# Reading a minibinder interface on a plasmid stabilization protein

The surface this binder covers spans two helices and a neighboring strand and loop, where nonpolar side chains lie among acidic and basic ones. It belongs to a plasmid stabilization protein from unclassified Candidatus Omnitrophota.

Target sequence: MKYDVRFPSGSIEKRFLKALNRISPAGIRDQIKKGILGLADNPRPYGEPKIKPPVEVYEHVAQFRLRVGNYRILYDVDDKRKIVWILALRRRNERTY

The starting minibinder, 71 residues long: QDDEELFAELYNSNPEFSKLFGNYSPREVYNMMKKAGFSSIEILLMAIPSSEKSMKETEKKIKIIKKYLKQ

Backbone model:
């Protein structure tokens, strides 16, 4: 049983993919791609605890994260529709407030 | 914009990927992949540069896409 992995808007999609493209190590880009596509088969690789607190991404709220090295993919899951909503690509401790 | 326009941007900036398709335009490549059953996210991620190991896997998929659409 597979989930459909999607972006909820064109602006989120463009921002995410341009951020991914700027990551220098090709191996990290590969791991991020593989992680994202793997969510189709397993949307909760770390089980059920959601991130606390949830992270706001525009009008969306990320309840899950996928960790790849120093990067995090923020996402949400709609089990009813079988959709994984990819929301953001963030670097650990990148925030400057 | 739409997925096709973003794909074209990524495609034109990735010669290692685009050379696998020869003379096809980014629009043609995107449509080939959609017809072959790839999702938009799979298509867009393929256009992001990858390691040599991952490119071998991508080349296998591309051979299938080309074969599918020649007939």
């Amino acid at each position: 049983m597979k989930y459909d992995v999607r972006f909820p808007s064109g602006s989120i999609e463009k921002r995410f993919l341009k951020a991914l493209n700027r990551i220098s190590p090709a191996g990290i880009r590969d791991q991020i791609k593989k992680g994202i596509l793997g969510l189709a088969d397993n949307p909760r690789p770390y089980g059920e605890p959601k991130i606390k607190p949830p992270v706001e991404v525009y009008e969306h709220v990320a309840q899950f994260r996928l960790r790849v090295g120093n990067y995090r993919i923020l996402y949400d899951v709609d089990d009813k529709r079988k959709i994984v909503w990819i929301l953001a690509l963030r670097r650990r401790n990148e925030r400057t407030y | 914009q739409d997925d096709e326009e973003l794909f074209a941007e990524l495609y034109n900036s990735n010669p290692e990927f685009s050379k696998l398709f020869g003379n096809y335009s980014p629009r043609e490549v995107y449509n080939m992949m959609k017809k072959a059953g790839f999702s938009s996210i799979e298509i867009l991620l393929m256009a992001i540069p990858s390691s040599e190991k991952s490119m071998k896997e991508t080349e296998k998929k591309i051979k299938i896409i080309k074969k599918y659409l020649k007939q």

The binder meets the target with helix 1, helix 4, the loop that follows, and part of helix 5. Each variant makes one or two swaps in the working design, meaning the best design so far, and is compared with it. Every structure and outcome here is computed, not measured.

## Helices 4 and 1 against the target

Q: Binder L44, in helix 4, rests against target E13 and L17. Is L44K harmful or helpful to the complex?

A: Harmful, the prediction says. The lysine keeps both contacts and adds a salt bridge to target E13, which apparently cannot repay the cost of putting a charge beside target L17.

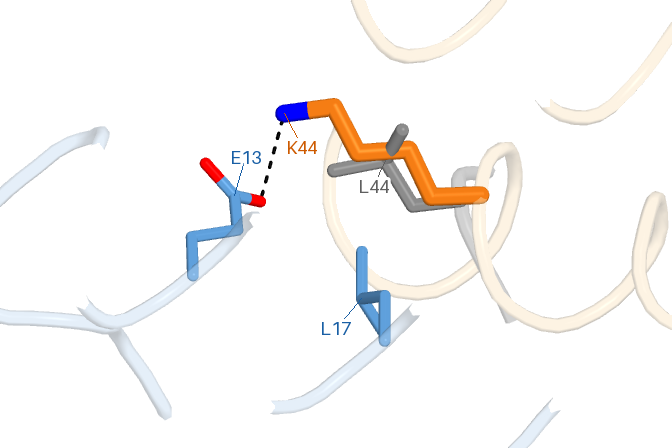
L44K beside target E13 and L17, with the old side chain gray, the new one orange and target residues blue. Each close-up shows one of several predicted models, with close polar atoms joined by dashes; some don't hold up in repeat predictions, and the text doesn't count them.

Q: Binder L45, in helix 4, lies against target K33 and L37, while loop residue I48 touches target L20, N21 and K33. True or false: L45M with I48Q changes binding very little.

A: False; predicted binding deteriorates sharply. Methionine keeps the leucine's contacts, but glutamine trades target L20 and N21 for a hydrogen bond to the backbone of target L17. Among other shifts, binder L44 loses its packing. Poorer nonpolar coverage is a plausible cause, though neither swap can be blamed alone.

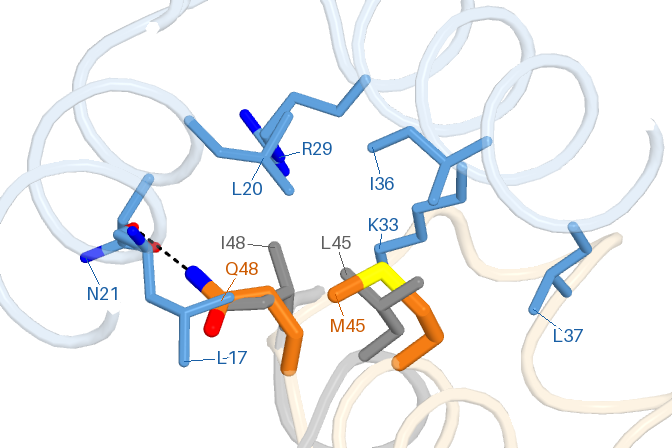
L45M and I48Q among target L17, L20, N21, K33 and L37.

Q: Binder D3, in helix 1, sits near another negative charge, target E13. Should D3S be considered a gain-of-binding variant?

A: Yes, it is predicted to gain binding. The serine hydrogen-bonds to target E13, probably turning a repulsion into a favorable contact. D3S joins the working design.

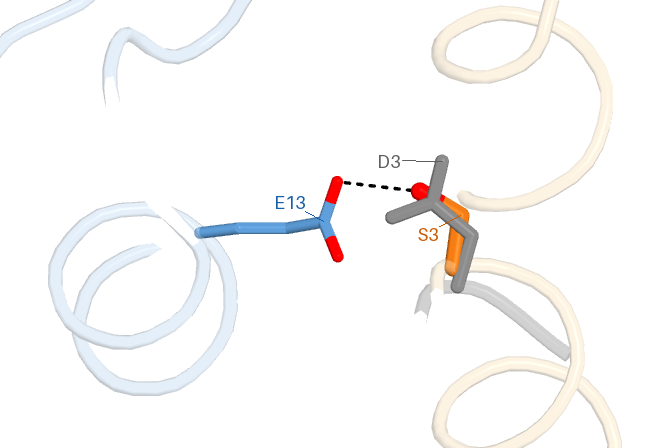
D3S next to target E13.

Q: In binder helix 4, E42 grazes target L37, and L45 contacts target K33 and L37. Does E42S with L45H harm or help the complex?

A: It does great harm in the prediction, which finds no reliable placement for the binder. Histidine may be too polar for the leucine's spot, but the two swaps cannot be separated here.

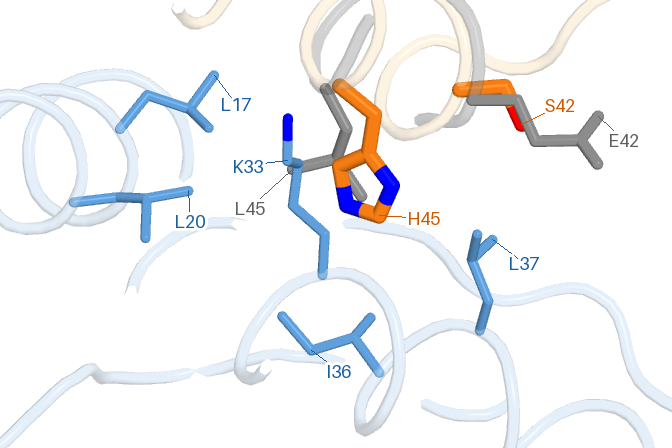
E42S and L45H with target L17, L20, K33, I36 and L37.

Q: Besides touching target K33 and L37, binder L45 makes a backbone hydrogen bond to that K33. True or false: L45K alone leaves binding much as it is.

A: False; computed binding falls steeply, and the arrangement is too uncertain to read contacts from. A likely reason is that lysine brings a charge into nonpolar surroundings, close to the positive target K33.

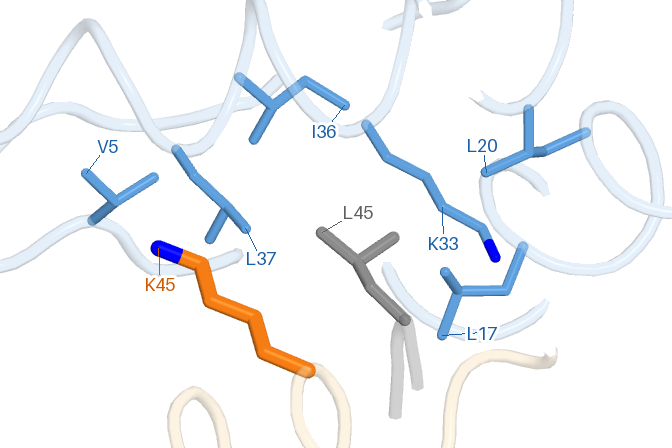
L45K laid onto the working design's pose, near target L20, K33, I36 and L37.

Q: Binder L10, in helix 1, just brushes target N21, while I41, in helix 4, sits on target V5 and F7. Does L10E with I41H count as a gain of binding?

A: No, the predicted loss is large, and no convincing complex emerges. Replacing isoleucine on a greasy patch could explain it, as could the new charge in helix 1.

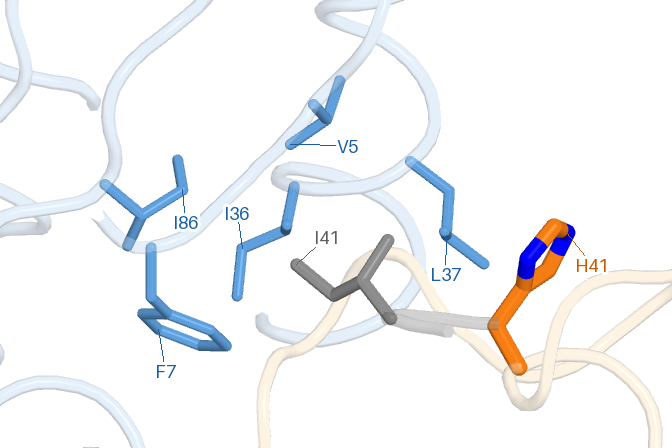
I41H laid onto the working design's pose, near target V5, F7, I36, L37 and I86.

## Helix 5, helix 1 and the loop after helix 4

Q: Binder S54, in helix 5, hydrogen-bonds to target D30. Is S54L harmful or helpful?

A: Neither; the modelled effect is roughly neutral. Leucine leans on target D30 without the hydrogen bond, suggesting that this bond is dispensable. The working design keeps its serine.

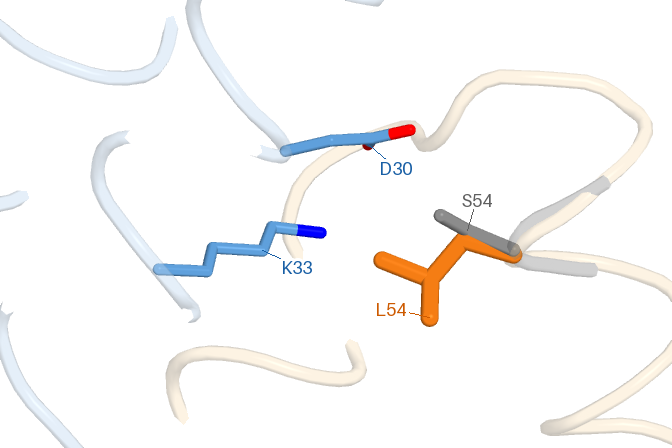
S54L beside target D30 and K33.

Q: Binder L6, in helix 1, nestles against target E13, K14 and L17. True or false: L6D makes little difference to binding.

A: False; predicted binding improves. The aspartate forms a salt bridge with target K14, though it also sits near the negative target E13. Elsewhere, binder L45 reaches target I36, and binder E9 loses its salt bridge to target K18. The new charge pair and packing seem to outweigh the costs, and L6D is carried forward.

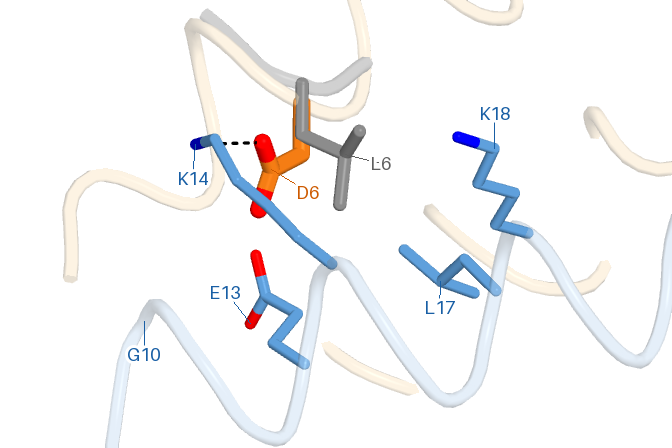
L6D among target G10, E13, K14, L17 and K18.

Q: Binder I62, in helix 5, has no consistent contact with the target. Is I62A a gain-of-binding variant?

A: No, the computed effect is neutral. Alanine makes no steady contact either, which probably explains why so little changes. The swap is set aside.

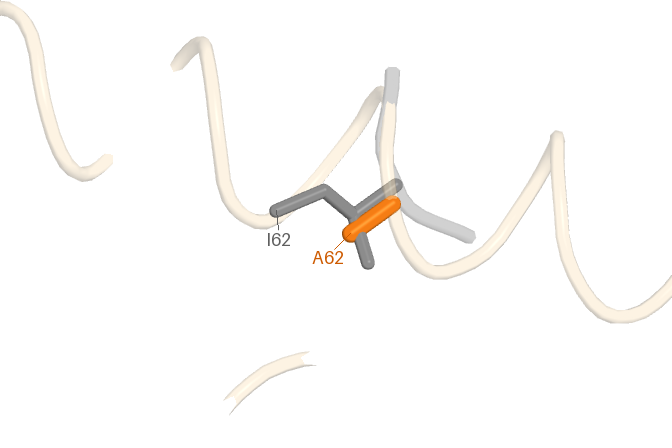
I62A, with no target residue close enough to draw.

Q: Binder P49, in the loop, makes a backbone hydrogen bond to target R29. Does P49E hurt or help the complex?

A: It is predicted to hurt, even though glutamate keeps that bond and adds a salt bridge to the same arginine. Proline's ring restricts the backbone, so it may hold the loop in a shape that suits the target.

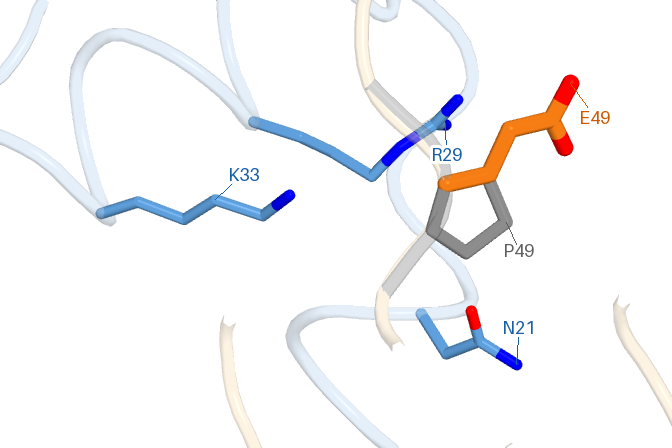
P49E with target N21, R29 and K33.

Q: Binder D2, just before helix 1, skims target E13, and loop residue S51 hydrogen-bonds to target D30 through both backbone and side chain. True or false: D2Q with S51T hardly changes binding.

A: True, as modelled. Glutamine touches target G10, while threonine keeps both hydrogen bonds and settles against target A26 and D30. These extra contacts bring no evident benefit, and the pair is not kept.

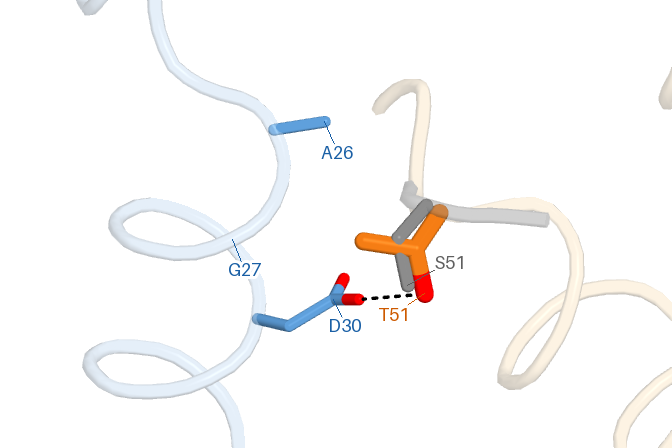
S51T beside target A26, G27 and D30.

Q: Binder S51 and S54 both hydrogen-bond to target D30. Should S51T with S54K be considered a gain of binding?

A: No, predicted binding stays level. Threonine retains its bonds and reaches target A26, lysine merely rests on target D30, and binder I48 slips off target N21. Small gains and losses may cancel, and the working design stands.

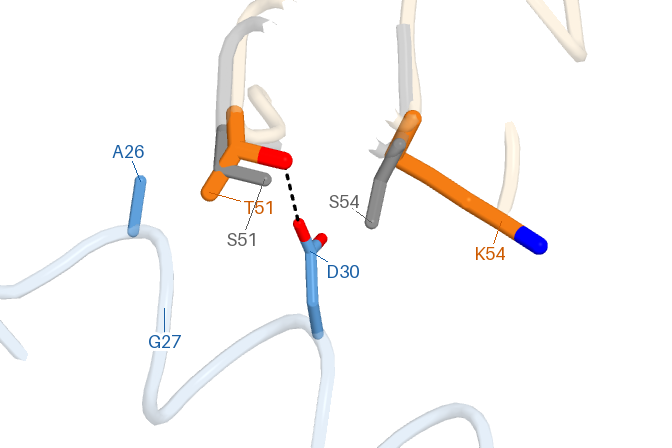
S51T and S54K with target A26, G27 and D30.

## Across the interface, from target E13 to D30

Q: Binder S3 hydrogen-bonds to target E13, and binder E42 lightly touches target L37. Is S3A with E42K harmful or helpful?

A: Harmful, by the computation. Alanine loses the hydrogen bond, although lysine now lies against target L37 and binder I48 reaches target L17. The missing bond is a reasonable suspect, but the charge reversal in helix 4 could also contribute.

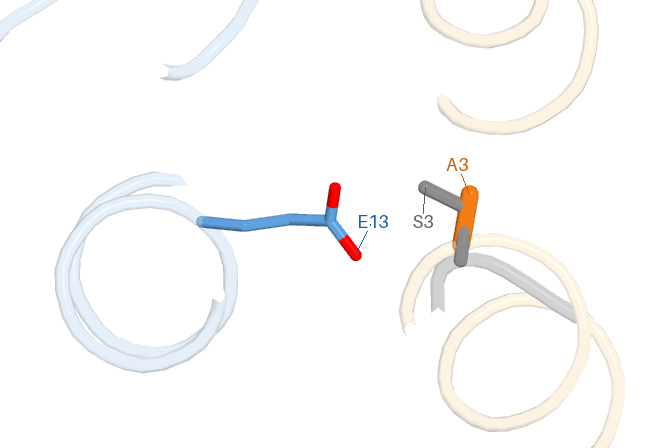
S3A next to target E13.

Q: Binder S54 offers its hydroxyl to target D30. True or false: S54Q changes binding very little.

A: True, in the prediction. Like leucine and lysine, glutamine touches target D30 without hydrogen-bonding to it, so this position appears tolerant of quite different chemistry. Serine stays.

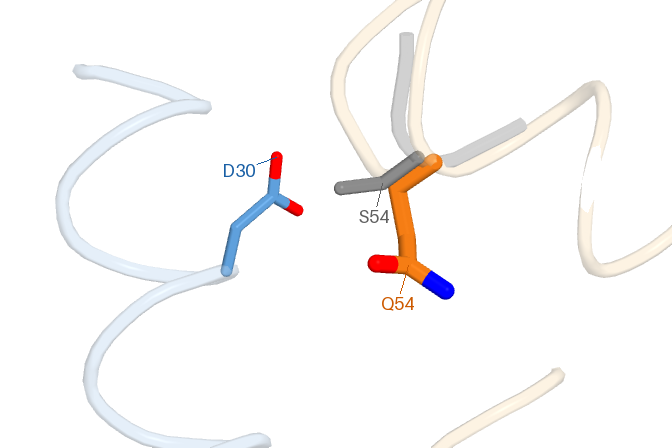
S54Q next to target D30.

Q: In the working design, binder L45 is tucked against target K33, I36 and L37. Does L45D qualify as a gain-of-binding variant?

A: No, it is predicted to lose binding heavily, with no trustworthy bound arrangement. Since lysine also fares badly here, the problem is probably burying a charge of either sign where leucine provides nonpolar contact.

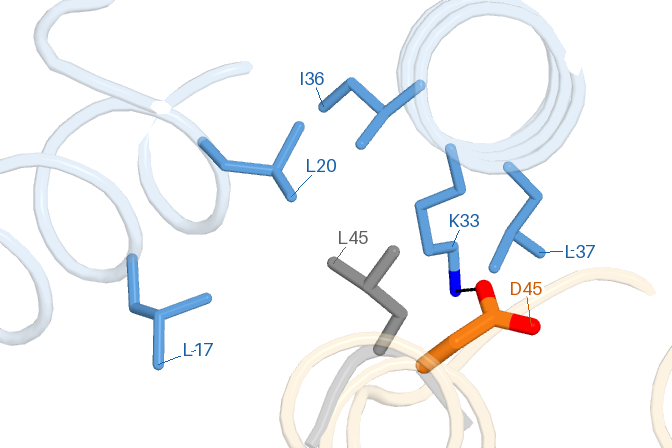
L45D among target L17, L20, K33, I36 and L37.

Q: Binder D2 makes glancing contact with target E13, and binder S54 hydrogen-bonds to target D30. Does D2Q with S54K harm or help the complex?

A: Neither; expected binding is about the same. Glutamine meets target G10, and lysine lies on target D30 without forming a salt bridge. Both positions seem peripheral, and neither swap is adopted.

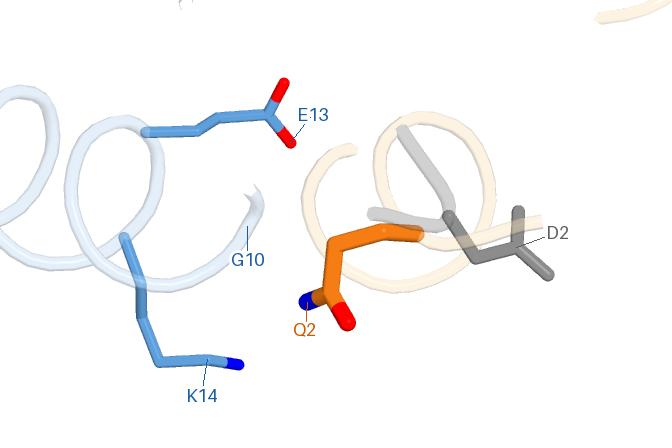
D2Q near target G10, E13 and K14.

Q: Binder P49 engages target R29 through a backbone hydrogen bond. True or false: P49Q has little effect on binding.

A: False; modelled binding deteriorates. The backbone bond survives, so the contacts do not explain the loss. With glutamate and glutamine both falling short, proline's hold on the loop shape is the likelier factor.

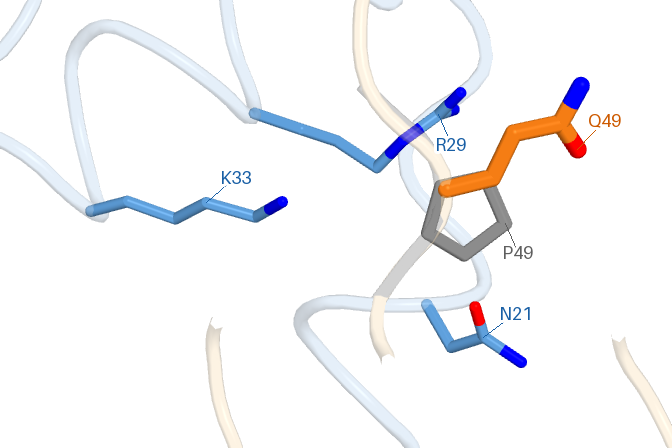
P49Q with target N21, R29 and K33.

Q: Binder L44 now covers target F7, E13 and L17. Should L44E be counted as a gain of binding?

A: No, it loses binding in the prediction. Glutamate gives up target F7 and puts a negative charge near target E13, while a few contacts shift elsewhere. Repulsion may contribute, but lysine also loses here, which points to a preference for a nonpolar side chain.

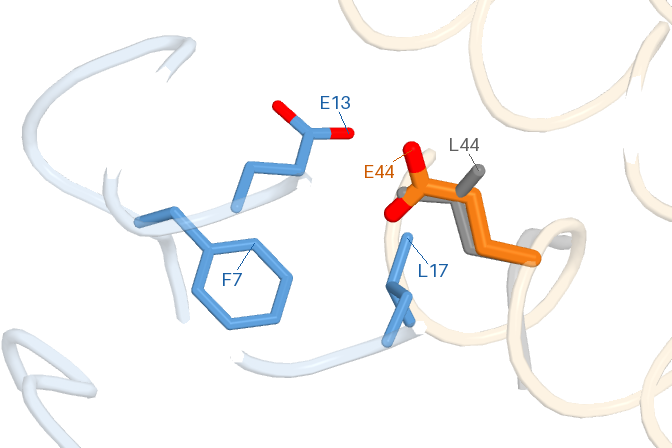
L44E beside target F7, E13 and L17.

Q: Binder S51 hydrogen-bonds to target D30, while binder I62 makes no lasting target contact. Is S51T with I62A harmful or helpful?

A: Helpful, the prediction says, and both swaps are kept. Threonine now rests on target D30 without its hydrogen bonds, while binder S50 hydrogen-bonds to target D30 and K33. Binder I48 loses its packing against target K33, and the alanine still has no steady contact. I62A is neutral alone, as is S51T with other partners, so the gain may depend on the pair letting the loop settle differently.

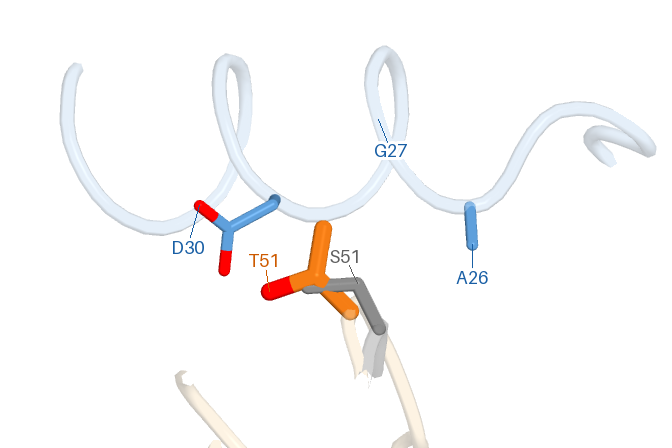
S51T near target A26, G27 and D30.

## What this surface wants from a binder

The best design overall carries D3S, L6D, S51T and I62A. It is predicted to bind far better than the starting design, and its interface is modelled with confidence.

Final sequence: QDSEEDFAELYNSNPEFSKLFGNYSPREVYNMMKKAGFSSIEILLMAIPSTEKSMKETEKKAKIIKKYLKQ

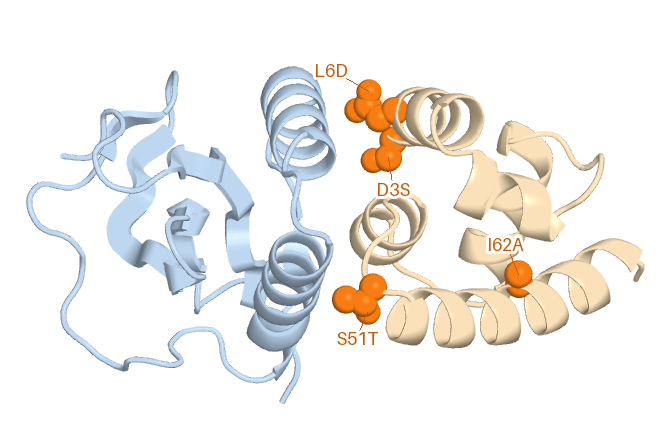
The whole final complex, with the target pale blue, the binder pale orange and the side chains that differ from the start as orange spheres.

The predictions favor a nonpolar center. Binder L44 covers target F7 and L17, and binder L45 fits against target K33, I36 and L37. Avoid charge of either sign at both, especially position 45. Binder I41, on target V5 and F7, and binder I48, on target L20 and N21, also look worth keeping, though the evidence comes only from paired swaps.

In binder helix 1, the predictions favor polar residues matched to nearby charges: a neutral hydrogen-bond donor in place of an acid at position 3, facing target E13, and an aspartate at position 6, pairing with target K14.

In the binder's loop, they favor proline at 49, and threonine at 51 when combined with alanine at 62 in helix 5, an arrangement in which binder S50 bonds to target D30 and K33. Binder positions 2 and 54 tolerate the replacements tried. Finally, avoid trading a well-packed leucine at 44 or the proline at 49 for a salt bridge: in both places the bridge forms and predicted binding still drops.